Designing a nanobody against dihydrodipicolinate reductase

How can one binder suit a surface that mixes hydrophobic side chains, positive charges and loop backbone? Nonpolar groups favor burial, while polar groups need new partners when they give up water. This site on dihydrodipicolinate reductase from Nitratireductor sp. poses both problems at once.

The target sequence, possibly one domain of the enzyme: MWIIRVLTFWLLGTSSLMAAALSEPEMRTVLSGNSIISPDFGCVYYDPSGKSVSVIRSGEKFDGRWIIKDGLYYSNGQCGLTGCTLDGEWPSFTFNRTDGGYTQPVIVIKGNYCEKDGIVS

The starting nanobody: QVQLQESGGGLVQAGGSLRLSCAASGRTDSINSIGWFRKAPGKEREFVAAINWSSGGIYYADSVKGRFAFSRDNAKNTVYLQMNSLKPEDTAVYYCVAKSIIETSSGIIELVDYWGQGTQVTVSS

Here is the predicted structure of the unmutated complex.
Amino acid sequence: MWIIRVLTFWLLGTSSLMAAALSEPEMRTVLSGNSIISPDFGCVYYDPSGKSVSVIRSGEKFDGRWIIKDGLYYSNGQCGLTGCTLDGEWPSFTFNRTDGGYTQPVIVIKGNYCEKDGIVS
Amino acid sequence: QVQLQESGGGLVQAGGSLRLSCAASGRTDSINSIGWFRKAPGKEREFVAAINWSSGGIYYADSVKGRFAFSRDNAKNTVYLQMNSLKPEDTAVYYCVAKSIIETSSGIIELVDYWGQGTQVTVSS
Repeated sequence: MWIIRVLTFWLLGTSSLMAAALSEPEMRTVLSGNSIISPDFGCVYYDPSGKSVSVIRSGEKFDGRWIIKDGLYYSNGQCGLTGCTLDGEWPSFTFNRTDGGYTQPVIVIKGNYCEKDGIVS
Repeated sequence: QVQLQESGGGLVQAGGSLRLSCAASGRTDSINSIGWFRKAPGKEREFVAAINWSSGGIYYADSVKGRFAFSRDNAKNTVYLQMNSLKPEDTAVYYCVAKSIIETSSGIIELVDYWGQGTQVTVSS
């Protein structure tokens, strides 16, 4: 007498806990001295001094500034007036503006990728 | 070092329009972004609309997209918020806000906020 155990694997699986936004030190570790890239805008390098360089797909460069204050990222872009949180795990992160109206996935690359070979290659 | 002066608030019926103005003076070359926040009784301050000062890029909160239009007059260092199709939920004190990311003489990077005095917008049903 064979009892077929139907192993219904309840793929209710893991409750995906939404990753909490990075703390200010974690965000600084991810961004400072590193670059972000996105198909939507190109590349941004975050100098540890608080200066930034943005390189758009045409190769045009824009100088800027960045800061992390009270757990929020501020820059010359969409996170300029109201700040953004950063969540995710290396190398894939997402900026989220605190009003909920802006979400920007990015890939983080160590060093100044934007001005090395990224402009031409 | 930046002074902001709002005007154009008032009382309007639902479906009406108002235009807010914010004149910036002083060290306006230091501004990274300028725009509008609003504060309704019992609510946290809410972002409304902003412009990146150098690139001219304009962006809106979702709650006002399609109804509000942000613009700038570079010659007058003035930004405007045209508010159309107003709803009672838009009732708030509207603040012009500018943010600057500056380097101090000691080399420290700071985020500096400049706020106007606010202008009341009241939308009656």

Every structure here is a prediction, and every outcome is inferred from those predictions rather than measured. Residues are numbered sequentially along each chain, without an antibody numbering scheme. Each change is made in the nanobody and judged against the running best, initially the starting design.

Trial 1. Problem: What does Ile101→Arg do in the binding loop CDR3? Solution: The modelled interaction gets much weaker. Isoleucine lies against target Arg65, Trp66, Ile67 and Tyr74, and its backbone hydrogen-bonds to Arg65. With arginine, the nanobody cannot be placed reliably, plausibly because a positive charge suits neither the hydrophobic patch nor its arginine.

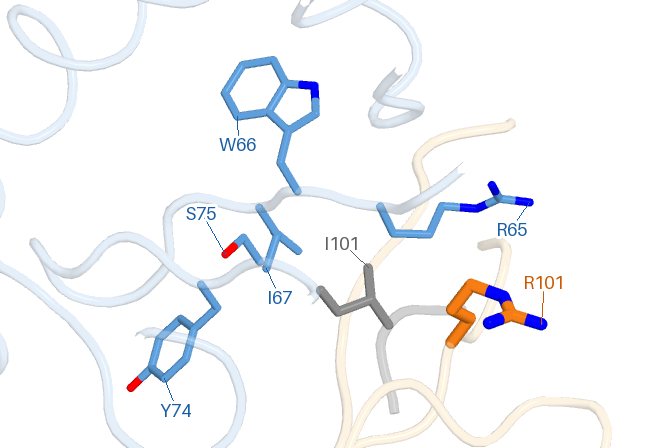
Ile101→Arg beside target Arg65, Trp66, Ile67 and Tyr74, with the old side chain gray, the new one orange and target residues blue. These views use one predicted model apiece and draw its polar contacts as dashes; some don't hold up in repeat predictions, and the text doesn't count them.

Trial 2. Problem: How does Leu111→Tyr fare in the same loop? Solution: It comes out far behind in the prediction. Tyrosine keeps leucine's contacts with target Ile67 and Tyr74 but loses Lys69. Although binder Asn32 gains a hydrogen bond, Ile101 loses its bond to target Arg65 and Ile109 leaves target Ile67, suggesting that the larger ring displaces the loop.

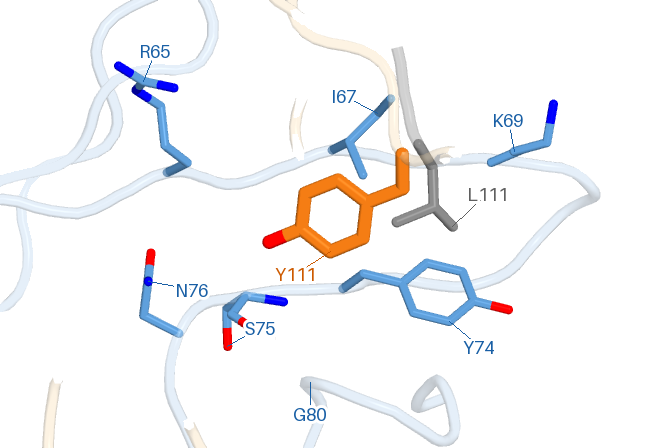
Leu111→Tyr with target Ile67, Lys69 and Tyr74.

Trial 3. Problem: What follows from Ser33→Tyr in CDR1? Solution: The change is expected to hurt. Tyrosine retains serine's contact with target Gly80, reaches Leu81 and hydrogen-bonds to the Gly77 backbone. However, other binder residues lose packing against target Gln78, Leu81 and Trp66, perhaps the price of accommodating its bulk.

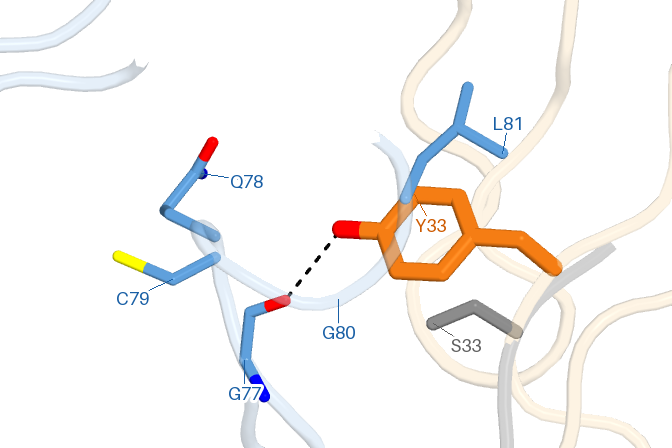
Ser33→Tyr with target Gly77, Gly80 and Leu81.

Trial 4. Problem: And Asn32→Asp, one position earlier? Solution: This is predicted to be beneficial and becomes the running best. Aspartate rests against target Asn76, which asparagine only grazes, and binder Glu103 gains a salt bridge to target Lys51. Two hydrogen bonds to target backbone disappear elsewhere, but negative charge may suit a site rich in lysine and arginine.

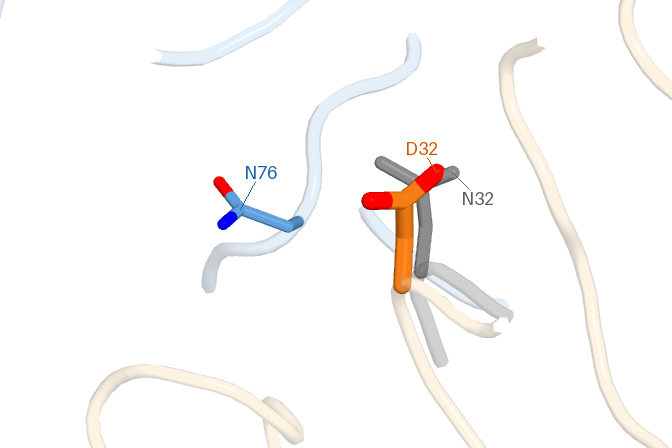
Asn32→Asp with target Asn76.

Trial 5. Problem: What happens with Asp113→Phe in CDR3? Solution: The modelled interaction gets stronger, and the change is kept. Aspartate has no lasting partner, whereas phenylalanine meets target Tyr74 and Leu81, probably burying nonpolar surface. Binder Lys99 leaves those same residues and hydrogen-bonds to the backbone of target Ser75 and Gln78.

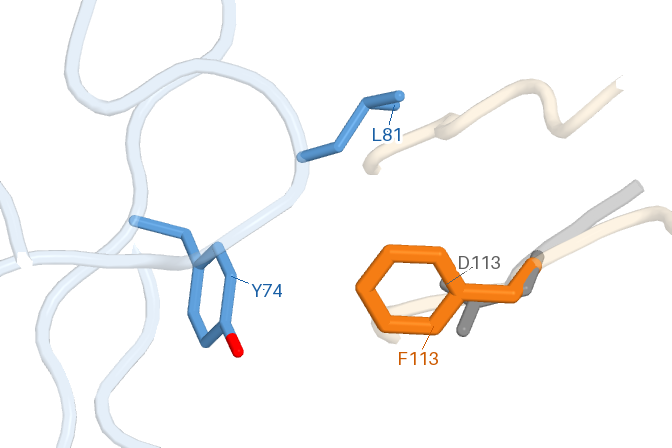
Asp113→Phe with target Tyr74 and Leu81.

Trial 6. Problem: How does the base of CDR3 respond to Ala98→Pro? Solution: The change is predicted to be strongly deleterious. Alanine only brushes target Leu81, yet proline leaves no trustworthy model of the complex. Proline restricts the backbone and removes an amide hydrogen, so it may distort the loop's foundation.

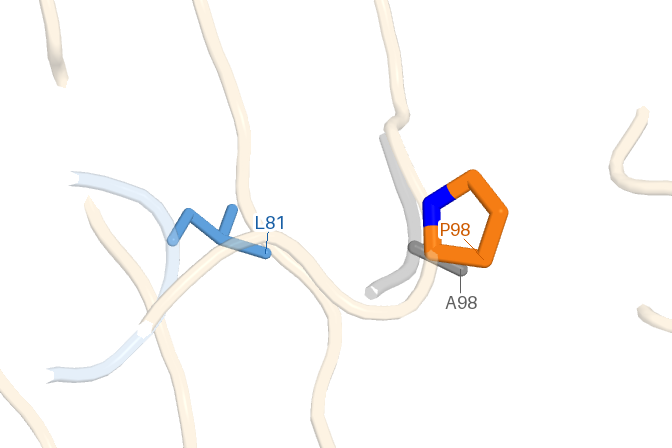
Ala98→Pro laid onto the earlier design's pose, with target Leu81.

Trial 7. Problem: What is the effect of Glu103→Tyr in CDR3? Solution: It is expected to hurt badly. Glutamate's salt bridge to target Lys51 gives way to a glancing contact with Arg65, and binder Ile101 loses its backbone hydrogen bond. A neutral ring apparently cannot replace the charge pair.

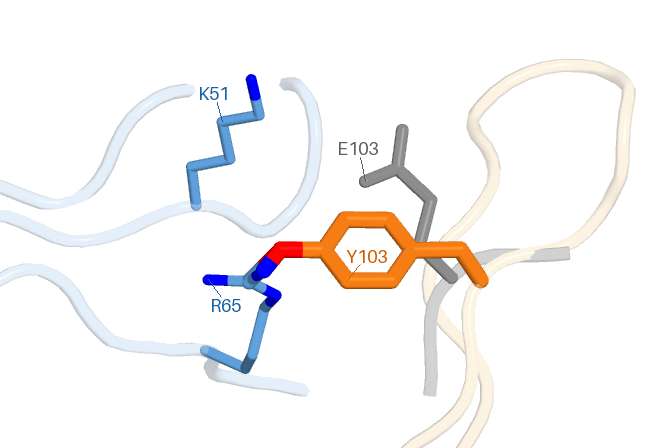
Glu103→Tyr with target Lys51 and Arg65.

Trial 8. Problem: Where does Ile108→Thr, also in CDR3, leave the design? Solution: It comes out about level in the prediction and is not kept. Neither side chain holds a contact with the target, which probably explains the tolerance.

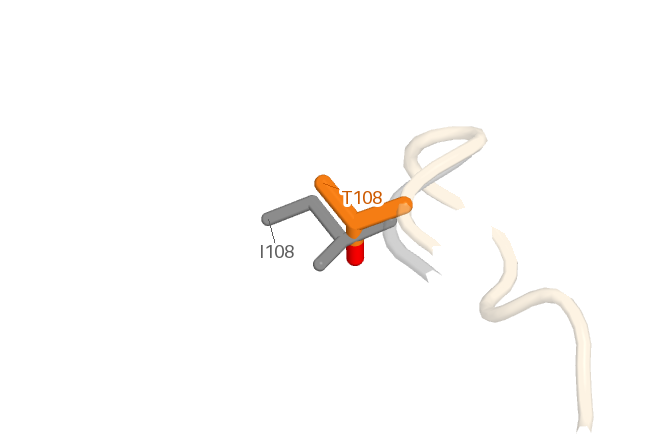
Ile108→Thr, with no target residue near enough to draw.

Trial 9. Problem: What does Ser33→Asp do in CDR1? Solution: It comes out ahead in the prediction and joins the running best. Both residues contact target Gly80 and Leu81. Nearby, binder Asn52 gains a hydrogen bond to the backbone of target Asn76 and contact with Gly77, while binder Lys99 loses its bond to target Gln78. The benefit may lie in this rearrangement or in the added negative charge.

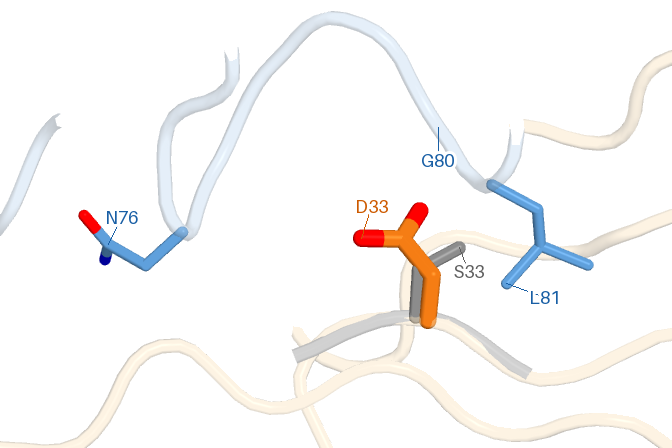
Ser33→Asp with target Asn76, Gly80 and Leu81.

Trial 10. Problem: How does Ala98→Gly fare at the base of CDR3? Solution: It is predicted to be neutral, so alanine stays. Both residues merely skim target Leu81. The methyl group seems dispensable, consistent with proline's trouble arising from the backbone.

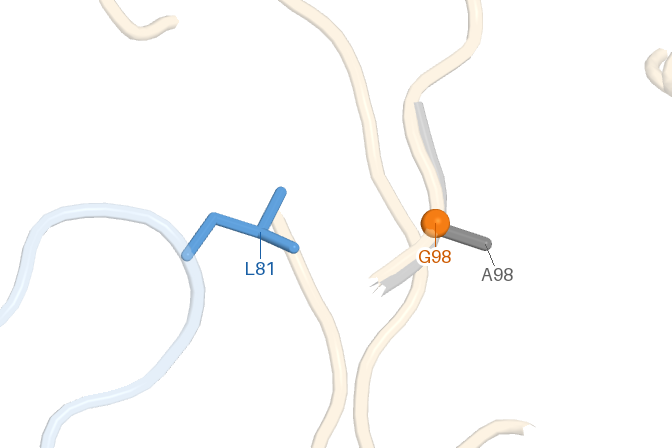
Ala98→Gly with target Leu81.

Trial 11. Problem: What about Ile34→Tyr in CDR1? Solution: The modelled interaction is essentially unchanged, and isoleucine stays. Either residue has only marginal contact with target Leu81, and a new contact between binder Val97 and that leucine brings no evident benefit.

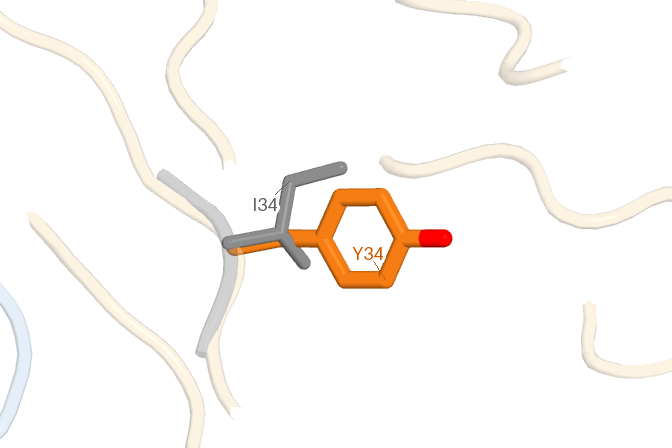
Ile34→Tyr, with no target residue close enough to show.

Trial 12. Problem: Does Asp33→Val in CDR1 help or hurt? Solution: It is expected to hurt. Valine still meets target Gly80 and Leu81, while binder Asn52 shifts its hydrogen bond from target Asn76 to Gly77. Other contacts are even gained, so the contacts explain little; losing the charge may be what matters.

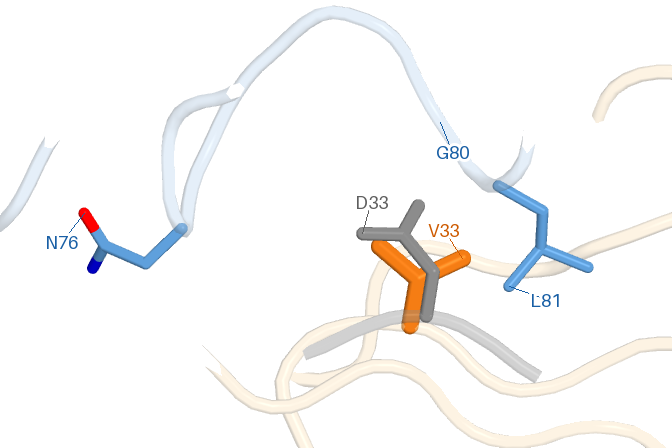
Asp33→Val with target Asn76, Gly80 and Leu81.

Trial 13. Problem: What comes of Ile102→Leu in CDR3? Solution: The prediction is about even, and the running best stands. Isoleucine scarcely reaches target Arg65 and leucine has no steady partner, so there seems little to lose.

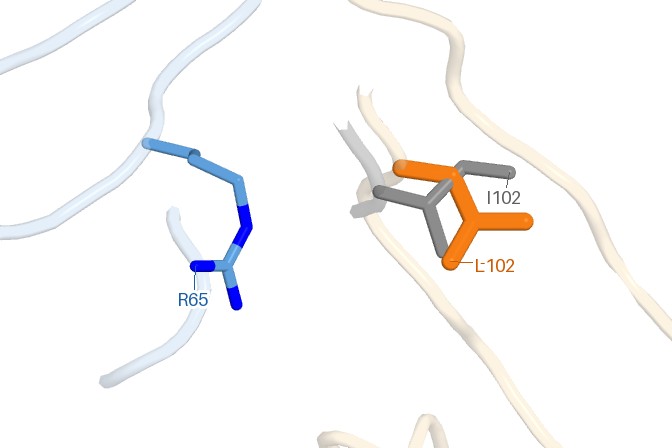
Ile102→Leu with target Arg65.

Trial 14. Problem: How does CDR3 take Lys99→Leu? Solution: The modelled interaction gets weaker. Lysine hydrogen-bonds to the backbone of target Ser75 and Gly80. Leucine instead settles against target Tyr74 and Leu81, and binder Phe113 loses its contact with Leu81. The change appears to sacrifice polar bonds to compete for surface already covered.

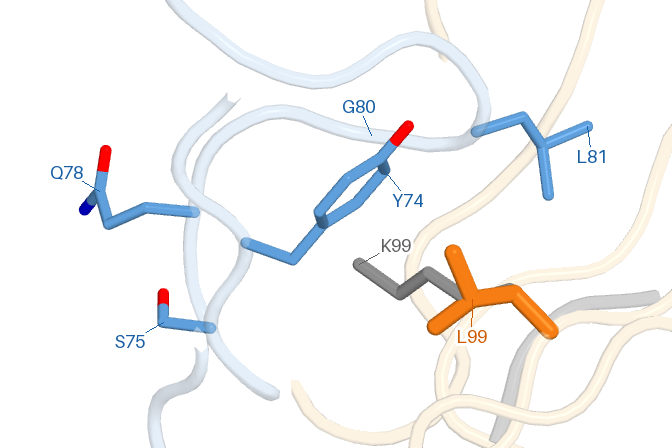
Lys99→Leu with target Tyr74, Ser75, Gly80 and Leu81.

Trial 15. Problem: What does an aromatic ring do in CDR3, with Ile102→Phe? Solution: It is predicted to be neutral and is not adopted. Like isoleucine, phenylalanine only grazes target Arg65, again suggesting a peripheral position.

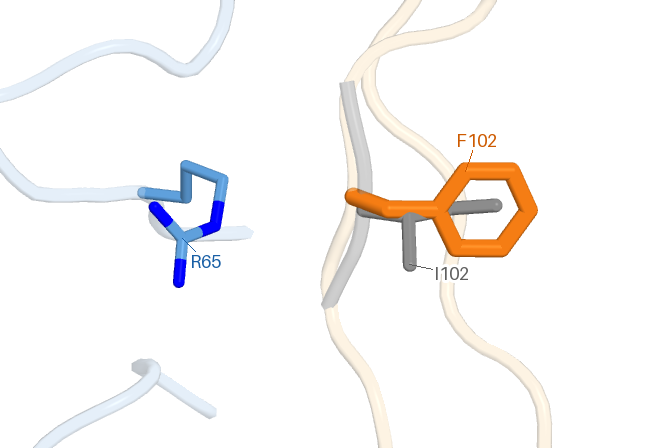
Ile102→Phe with target Arg65.

Trial 16. Problem: What follows from adding a methyl group in CDR1, Gly35→Ala? Solution: The variant comes out behind in the prediction. Alanine presses against target Leu81, which glycine hardly reaches. Despite further gains around that leucine, binder Phe47, Ala50 and Phe113 lose contact with target Thr82, Leu81 and Tyr74, respectively. The methyl may crowd the space in which Leu81 sits.

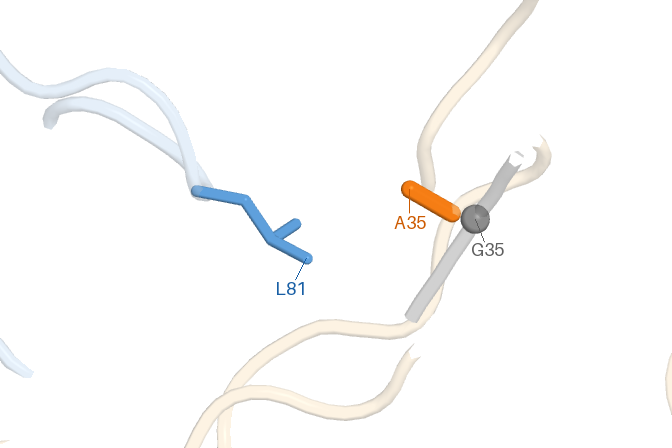
Gly35→Ala with target Leu81.

Trial 17. Problem: How does Leu111→Asn fare in CDR3? Solution: It is predicted to be deleterious. Asparagine keeps contact with target Ile67 and Tyr74 but loses Lys69, and a salt bridge that binder Asp32 makes to target Arg65 in the running best disappears. A polar amide probably suits this nonpolar patch less well than leucine.

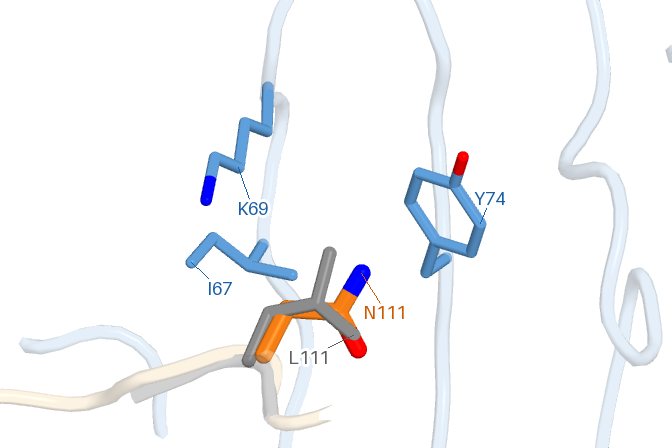
Leu111→Asn with target Ile67, Lys69 and Tyr74.

Trial 18. Problem: What does Ile101→Leu do in the same loop? Solution: The modelled interaction holds about steady, and isoleucine stays. Leucine preserves the backbone hydrogen bond to target Arg65 and the surrounding packing, adding Trp66. Either aliphatic shape seems to serve.

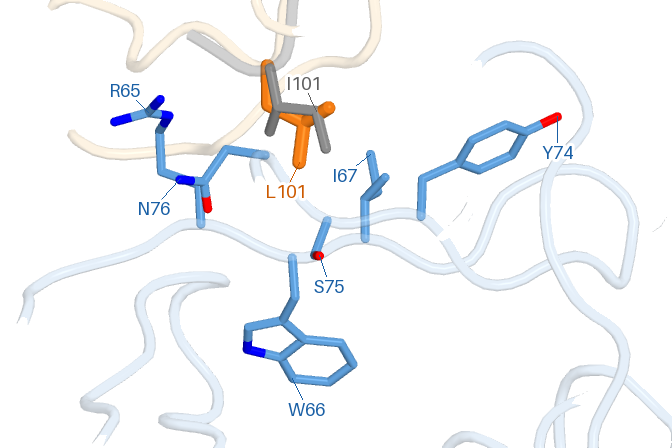
Ile101→Leu with target Arg65, Trp66, Ile67 and Tyr74.

The best design overall carries Asn32→Asp, Ser33→Asp and Asp113→Phe. It comes out far ahead of the start in the prediction, with a confidently modelled interface.

Its sequence: QVQLQESGGGLVQAGGSLRLSCAASGRTDSIDDIGWFRKAPGKEREFVAAINWSSGGIYYADSVKGRFAFSRDNAKNTVYLQMNSLKPEDTAVYYCVAKSIIETSSGIIELVFYWGQGTQVTVSS

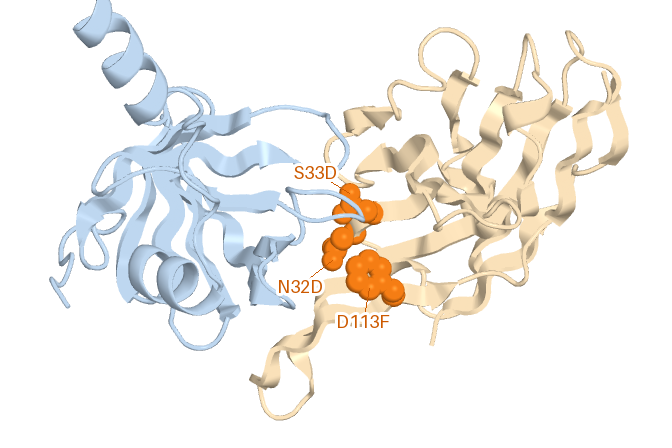
The final complex, with the target pale blue, the binder pale orange and side chains that differ from the start as orange spheres.

What, then, does this target want? The predictions favor hydrophobic cover for target Ile67, Tyr74 and Leu81, supplied by isoleucine or leucine at binder position 101, leucine at 111 and phenylalanine at 113. Binder Phe37, Phe47, Ala50 and Tyr59 extend the interface, though no trial tests them.

Around that core, the predictions favor aspartates at binder positions 32 and 33, glutamate at 103 to pair with target Lys51, and lysine at 99 to bond with the target backbone. Binder positions 34, 102 and 108 tolerate the changes tried but gain nothing from them.

The predictions argue against arginine at 101, proline at 98, tyrosine or valine at 33, tyrosine or asparagine at 111, and even a methyl group at 35. A new contact is worth judging alongside whatever it displaces.